# Side-chain changes in a minibinder against hypoxanthine phosphoribosyltransferase

The target was hypoxanthine phosphoribosyltransferase from Cyclobacterium.

Target sequence: MIKIKDLFFAPFITEAQLLSRVNELGAEINEDYRGKSPVLVAVLNGSFMFMSDICKAIDLPIGITFVKIASYSGTQSTGKVRSLLGLECDLSGKDVIIIEDIVDTGKSMAYLLDLLERENPRSVEIASLLLKPTALQENLRIRYLGFEIPDLFVVGYGLDYSGQGRNLRALYQKTEIQSFNHKKN

Starting minibinder, 88 residues: MNRDVFDNAFAERLAAAIERLNPGGRFRYGANAYALALPEAYAEAESREEFRRLARERMRDSLSPEDVELVIDTFERELREARRRAAQ

Predicted complex (target, then binder):
């Protein structure tokens, strides 16, 4: 049980479970891309731990690149998502695997897919550590999925709350339970 | 409803009990998710009937109807044990 600022978090998915699942996903990628050299496109900042561990599980020659997608803010014009930043490699004709920490509504992922498809890659697939299936609003196929999770807030393994918790080795779920045991029955 | 036994030890025991219901990994979410959700629904409810209705509503997207009942029954069993220990 941990506290970050005003919120409490309980253990949710252990380090051992995370690493075991990431190794399984790496094995699937090894089989699916045998004889190929995919380029992994990791979405910063949250994917960095997942990206590091899945790279260790892939035995193929791979390209690695990072993108940072500015989230849409209320200070911008309506409906606009900031363009990709820092995408410098040529993806034309390449097999691309997007590495993401979590897909909830899917809107940023759908935008990224659209942008990457305009580069005329040979293929584009999604590897996401987490999915909130009840929050999903886009028609997305996630070929490599770590875990489905409830529509609740999580931290750890790259995911933060207010800039904290990214370096936690496990995933923690927001909870109210810690406050229950303060009164005599 | 009365929630004075909901501590970390209870959450851990409940999660372990729920995990034993899921030997094939058929639950959509991990046992910890259900172990946290059930005490929250119980605390919110004003009666056992309301608690069970809330729990069913909140878990039907992730568990079969049969598994929802098993998980709820497991929670109530663990709650009864925790209260019995606290009464001694």
């Amino acid at each position: 049980m941990i506290k970050i600022k005003d919120l409490f978090f309980a253990p949710f998915i252990t380090e051992a479970q995370l690493l075991s699942r990431v190794n399984e996903l790496g094995a699937e990628i090894n089989e699916d891309y045998r004889g190929k050299s995919p380029v992994l496109v990791a979405v910063l900042n949250g994917s960095f731990m997942f990206m590091s561990d899945i790279c260790k599980a892939i035995d193929l020659p791979i390209g690695i690149t990072f993108v940072k997608i500015a989230s849409y803010s209320g200070t911008q014009s309506t409906g606009k998502v900031r363009s990709l930043l820092g995408l410098e490699c040529d993806l034309s004709g390449k097999d691309v695997i997007i590495i993401e920490d979590i897909v909830d509504t899917g809107k940023s992922m759908a935008y990224l897919l659209d942008l990457l498809e305009r580069e005329n890659p040979r293929s584009v697939e999604i590897a996401s550590l987490l999915l909130k299936p009840t929050a999903l609003q886009e028609n997305l196929r996630i070929r490599y999925l770590g875990f489905e999770i409830p529509d609740l807030f999580v931290v750890g393994y790259g995911l933060d709350y207010s800039g904290q918790g990214r370096n936690l080795r496990a995933l923690y779920q927001k909870t109210e339970i810690q406050s229950f045991n303060h009164k005599k029955n | 409803m009365n929630r004075d036994v909901f501590d970390n030890a209870f959450a851990e025991r409940l999660a372990a009990a729920i995990e034993r219901l899921n030997p094939g990994g058929r639950f959509r979410y991990g046992a910890n998710a259900y172990a946290l959700a059930l005490p929250e629904a119980y605390a919110e409810a004003e009666s056992r009937e309301e608690f069970r209705r809330l729990a069913r509503e909140r878990m039907r997207d992730s568990l079969s109807p049969e598994d929802v009942e098993l998980v709820i029954d497991t929670f109530e069993r663990e709650l009864r044990e925790a209260r019995r220990r606290a009464a001694q």

All structures and binding effects described here were predicted by computer, and none was measured in the laboratory.

## The binder's loops and second helix

The first variant, F6V, changed a loop phenylalanine near the binder's N-terminus. Its partners were unknown, because the starting design, the initial parent, could not be placed reliably on the target. Predicted binding was reduced. Valine is smaller and has no aromatic ring, but the variant's placement was also uncertain, so no lost contact could be blamed.

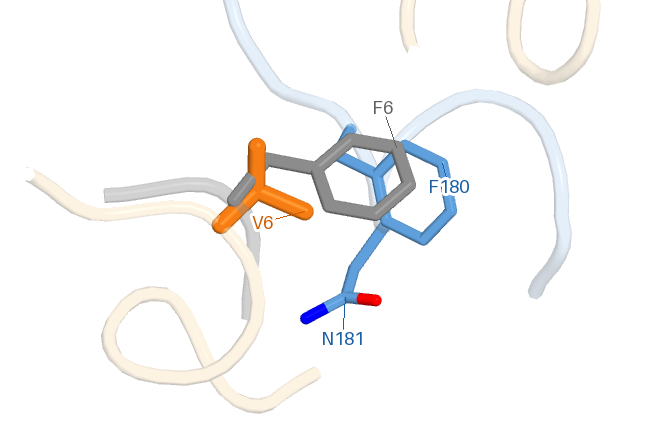
F6V near target F180 and N181, with the old binder overlaid on the new pose, the old side chain gray, the new one orange and target residues blue. Each close-up shows one of several predicted models, with close polar atoms joined by dashes; the description keeps to bonds found in a majority of the models.

Y29V replaced a tyrosine in the loop before the binder's second helix, also without known partners. This too reduced predicted binding. The side chain lost both ring and hydroxyl, though no dependable structure showed which mattered.

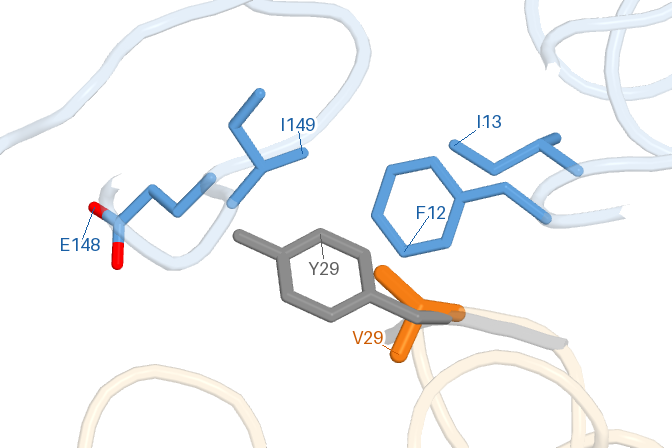
Y29V in overlay, with target F12, I13, E148 and I149.

Next door, R28K exchanged an arginine of undetermined contacts for lysine. Predicted binding was reduced, and the binder's position stayed unresolved. Since both residues are positive, charge alone was probably not all that arginine offered.

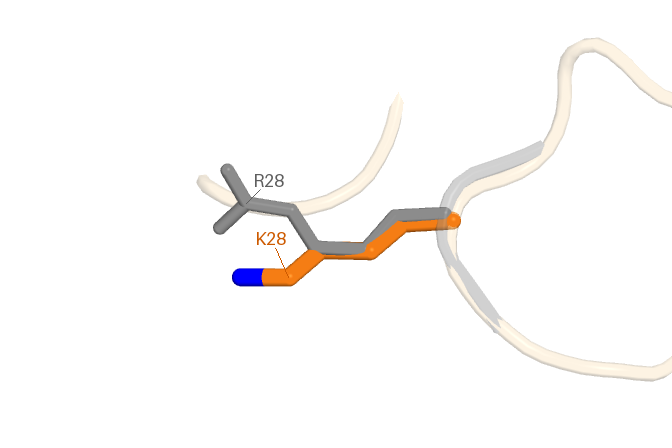
R28K in overlay, with no target residue close enough to draw.

R28L made the same loop position neutral and hydrophobic. The result was again reduced predicted binding. Both replacements removed arginine's guanidinium group, a possible common cause that the uncertain structures could not confirm.

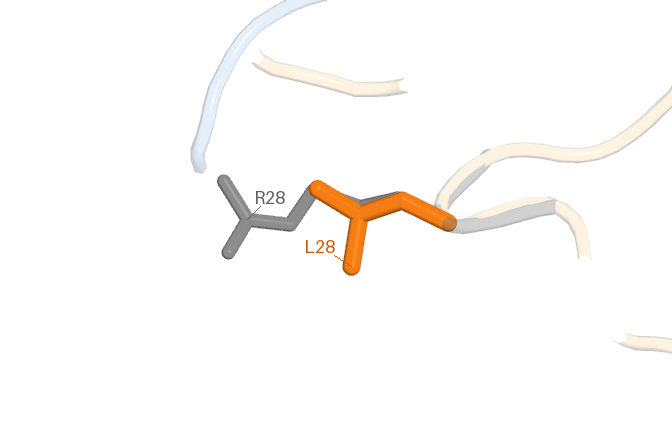
R28L in overlay, with no target residue within drawing range.

D7Q+E40L removed negative charges from the binder's N-terminal loop and second helix, at sites with no assignable partners. Together the mutations reduced predicted binding. No clear interface emerged, and their separate effects remained unknown.

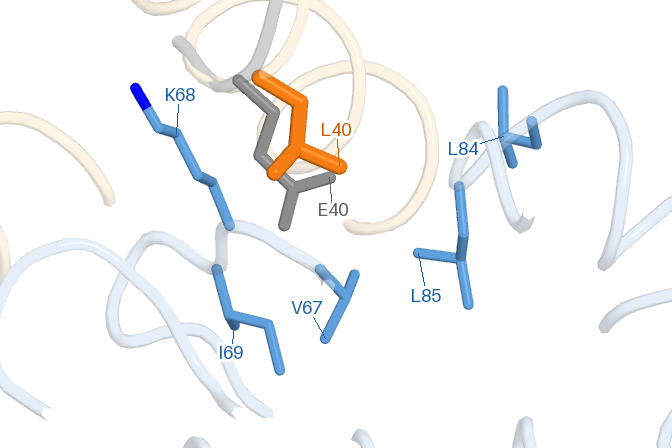
E40L in overlay, with target V67, K68, I69, L84 and L85.

Y29Q returned to the loop tyrosine and substituted a flexible, polar amide. Predicted binding was reduced, with no trustworthy contacts to inspect. Taken with Y29V, this suggested that neither polarity nor a small hydrophobic group could stand in for tyrosine.

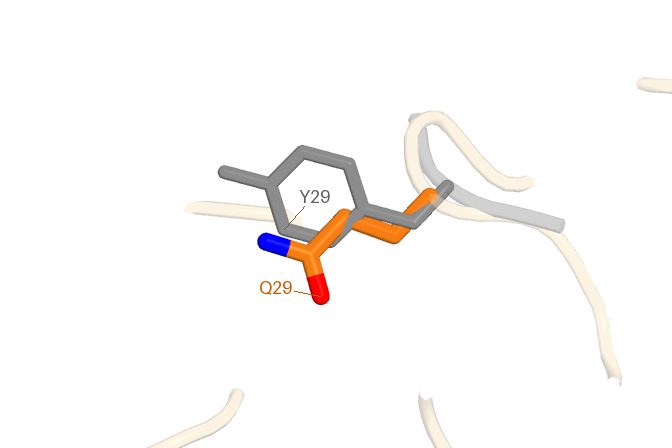
Y29Q in overlay, with no target residue near enough to show.

V5I+F6L reshaped adjacent hydrophobic residues in the N-terminal loop, neither with established partners. Relative to the parent, predicted binding was reduced. Both sites stayed hydrophobic, but the modelled complex was too uncertain to explain the result.

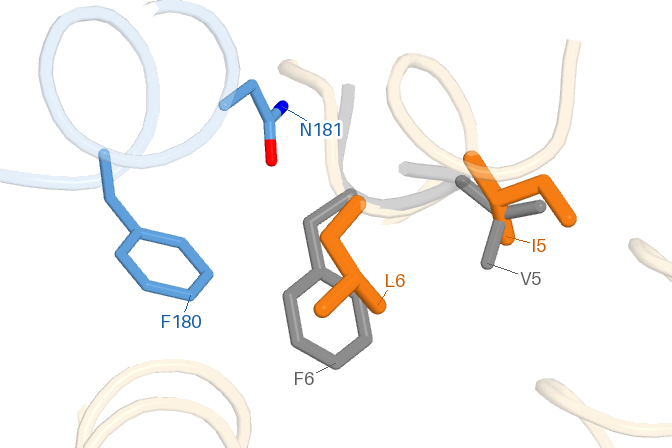
V5I+F6L beside target F180 and N181.

In the same loop, D4S swapped an aspartate, its contacts likewise undefined, for a small neutral residue. The swap reduced predicted binding. Charge and size had changed together, and the binder still lacked a settled position.

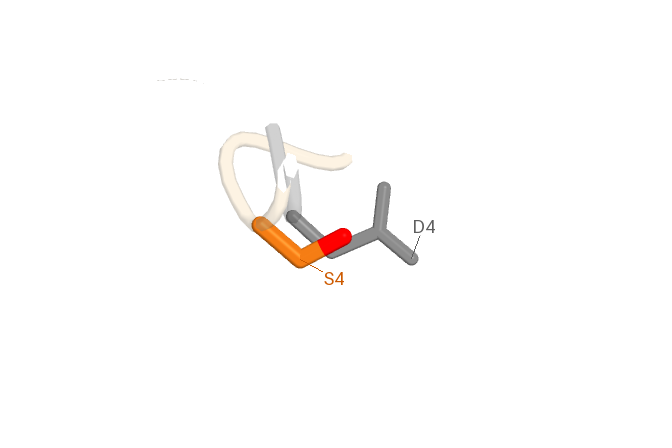
D4S in overlay, with no target residue close enough to appear.

D4N removed that aspartate's charge while nearly preserving its shape. Here too, predicted binding was reduced. The two results hinted that the carboxylate was useful, although no reliable contact showed how.

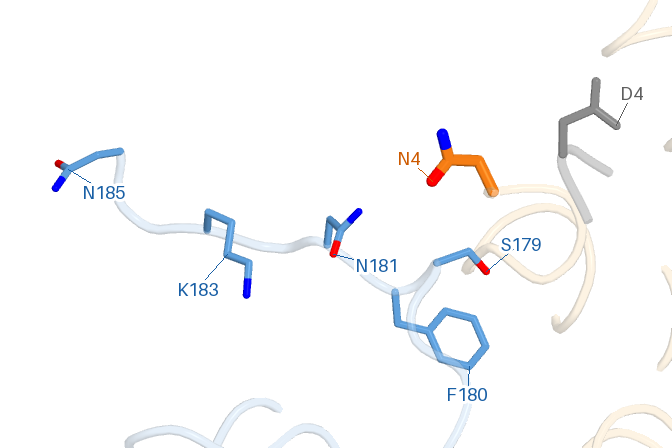
D4N with target S179, F180, N181, K183 and N185.

V5A+Y29F shortened the loop valine and removed the tyrosine's hydroxyl, both in unresolved surroundings. The pair reduced predicted binding and left the interface undefined. Because Y29F was never tried alone, this did not establish a need for the hydroxyl.

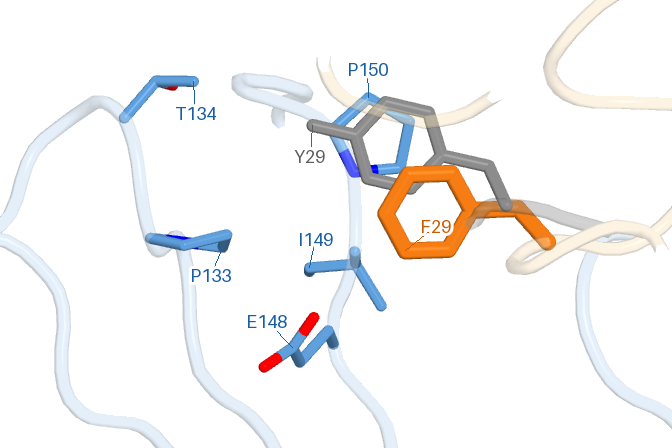
Y29F with target P133, T134, E148, I149 and P150.

A35L enlarged a second-helix alanine whose neighbors on the target were unknown. Predicted binding was reduced. Leucine generally suits helices, so crowding was one possible cause, but there was no firm structural evidence.

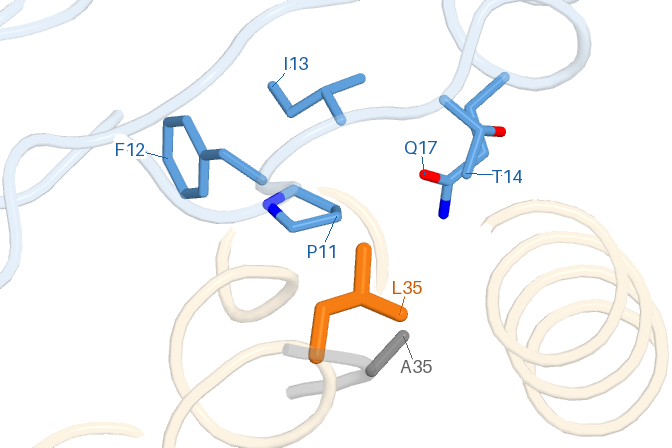
A35L in overlay, with target P11, F12, I13, T14 and Q17.

Further along that helix, E40W put a bulky aromatic group in place of a glutamate with no defined partner. It reduced predicted binding, for reasons the uncertain complex did not reveal. The starting design remained the parent, with none of these mutations carried forward.

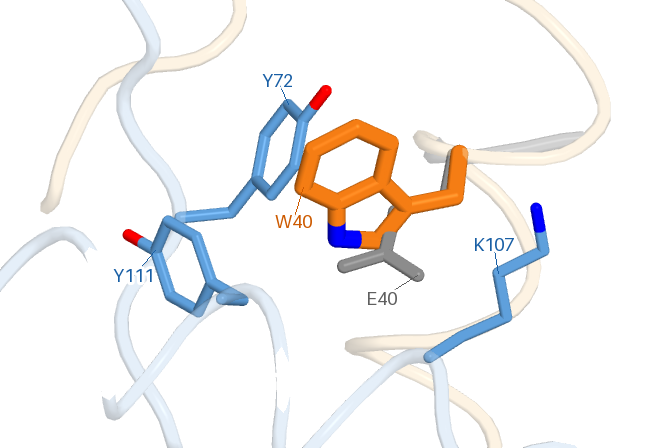
E40W in overlay, with target Y72, K107 and Y111.

## The binder's N-terminal region and target F180

R3M+F6I replaced a charged residue and an aromatic one in the N-terminal loop, both without known contacts. Predicted binding improved, and this variant became the parent. The binder now had a credible position, with its M3 resting against target F180, while its I6 made no consistent target contact. Methionine's flexible, nonpolar side chain plausibly suited the phenylalanine ring. However, neither mutation was tested alone, so neither could take the credit, and the contacts did not explain why the earlier variants with valine or leucine at position 6 had fared differently.

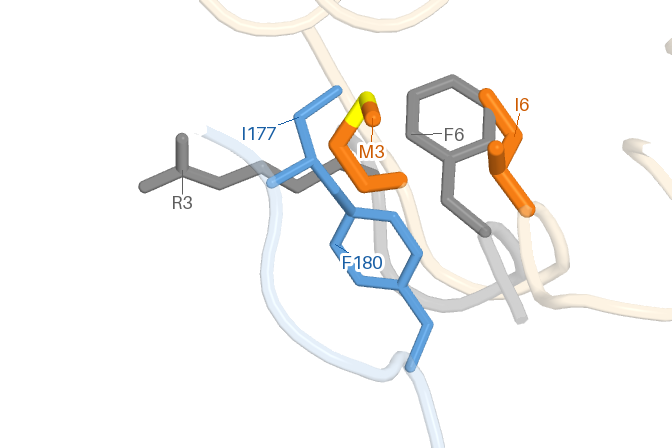
R3M+F6I with target I177 and F180.

A11F changed an alanine in the binder's first helix that had no persistent contact with the target. Predicted binding was greatly improved, and the mutation joined R3M+F6I in the parent. The new ring lay against target M1, A10, P11 and F180. It probably filled a largely nonpolar space, formed by both ends of the target chain, that alanine's methyl group could not span.

The binder also shifted. Its I6 gained a backbone hydrogen bond to target S179, while its N32 met target P11 and made a backbone hydrogen bond to target Q173. Binder A33 and L36 lost their contacts with target F12 and A10, respectively. Some of the benefit may therefore have come from reseating the whole binder.

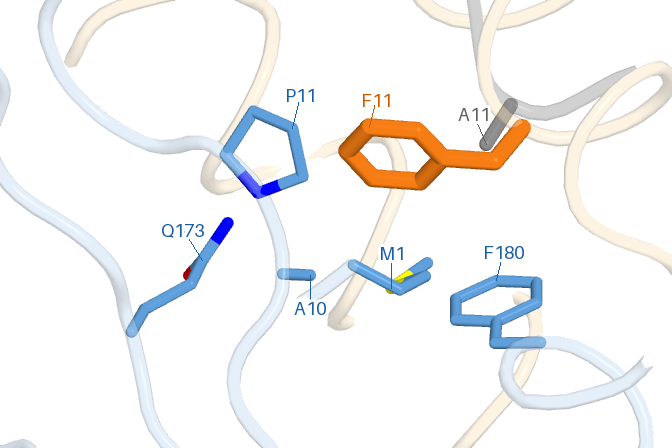
A11F among target M1, A10, P11, Q173 and F180.

## The loop before the second helix

G30P replaced a loop glycine that had no regular partner on the target. The mutation improved predicted binding and was kept in the new parent. Binder P30 nestled against target F12 and I13. Proline offers a nonpolar ring and restricts a backbone that glycine leaves flexible, so both packing and a stiffer loop may have helped. Elsewhere, binder N8 came against target F180 and hydrogen-bonded to its backbone, and binder Y29 reached target P133, although binder F11 lost touch with target M1.

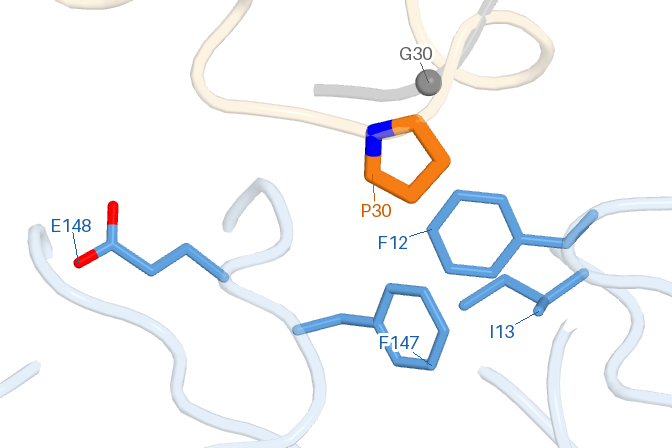
G30P with target F12, I13, F147 and E148.

Y29L altered the neighboring tyrosine, which in this parent lay across target P133, E148, I149 and P150. Predicted binding was greatly reduced, and the parent kept Y29. Leucine retained only the contact with P150. Binder R28 also parted from target P133, and binder N8 lost its packing and hydrogen bond with target F180. Added contacts from binder F11 to target A10 and from binder A33 to target F12 did not compensate.

Aromatic rings often pack well against prolines, and tyrosine's long, flat side chain probably covered this patch in a way leucine could not. That reading agreed with Y29V and Y29Q, while V5A+Y29F left open a role for the hydroxyl too.

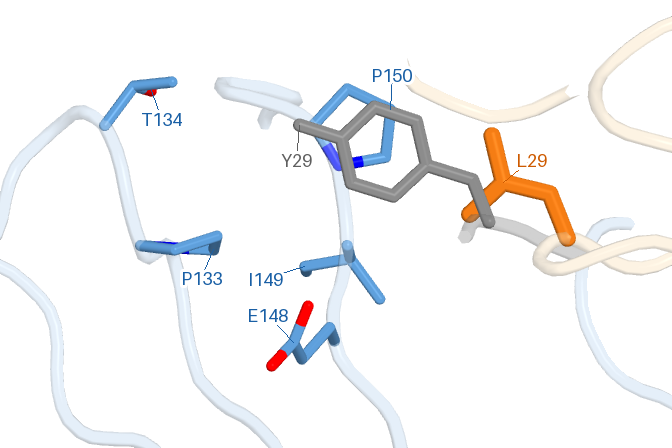
Y29L beside target P133, T134, E148, I149 and P150.

## The first helix and target P11

F11M substituted a flexible, sulfur-containing chain for the binder ring that touched target P11 and F180. With methionine, predicted binding was reduced, so F11 stayed. Binder M11 still reached F180 but no longer met P11. Binder I6 lost its backbone hydrogen bond to target S179, and binder N8 lost both its contact with target M1 and its hydrogen bond to the F180 backbone. A new hydrogen bond between binder E40 and target T175 did not offset these losses. As both alanine and methionine ranked below phenylalanine, the site seemed to favor a broad, rigid ring over hydrophobicity alone.

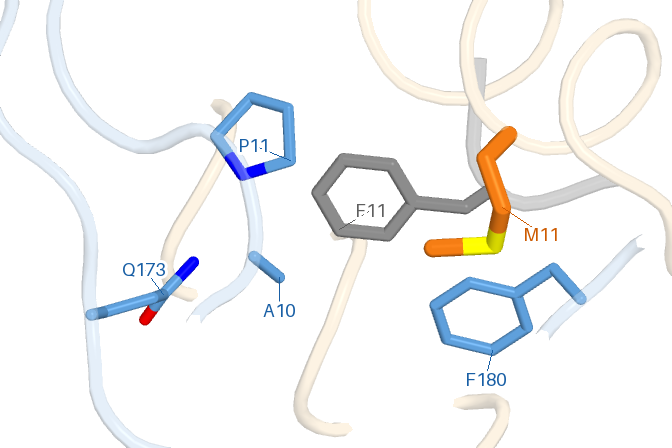
F11M with target A10, P11, Q173 and F180.

## The interface as a whole

The best design of the series carried R3M+F6I+A11F+G30P. Its predicted binding was greatly improved over the start, and its interface was modelled with confidence.

Final sequence: MNMDVIDNAFFERLAAAIERLNPGGRFRYPANAYALALPEAYAEAESREEFRRLARERMRDSLSPEDVELVIDTFERELREARRRAAQ

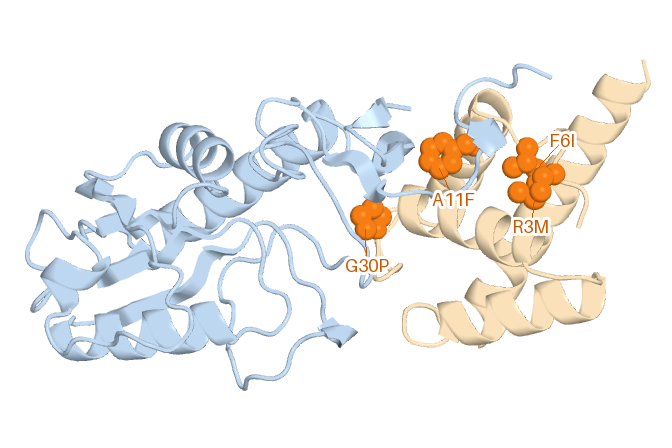
The whole final complex, with the target pale blue, the binder pale orange and the side chains of R3M+F6I+A11F+G30P as orange spheres.

The predictions favored a binder that surrounded target F180. Binder I6, N8, F11, L36 and P39 all touched it, and an aromatic ring at position 11 bridged to target P11. Hydrogen bonds from binder I6 and N8 supplemented this mostly nonpolar packing. M3 was favored only as part of a pair with I6 and was not among the final contacts.

In the loop before the second helix, the favored residues were arginine at 28, forming a salt bridge with target E148; tyrosine at 29, spanning target P133 and E148 to P150; and proline at 30, against target F12 and I13. In the helix itself, binder N32 hydrogen-bonded to target P11, F12 and Q173, binder A33 touched target P150, and binder L36 also reached target Q173 and T175, though these positions were never varied. Binder E40 rested against target I177.

The predictions argued most strongly against giving up the tyrosine at binder position 29, and also against losing the ring at 11, replacing R28 or D4, or introducing F6V alone. Added bulk at 35 or 40 was disfavored as well. A larger nonpolar side chain helped predicted binding most clearly at 11 and 30, where it met a nonpolar patch on the target.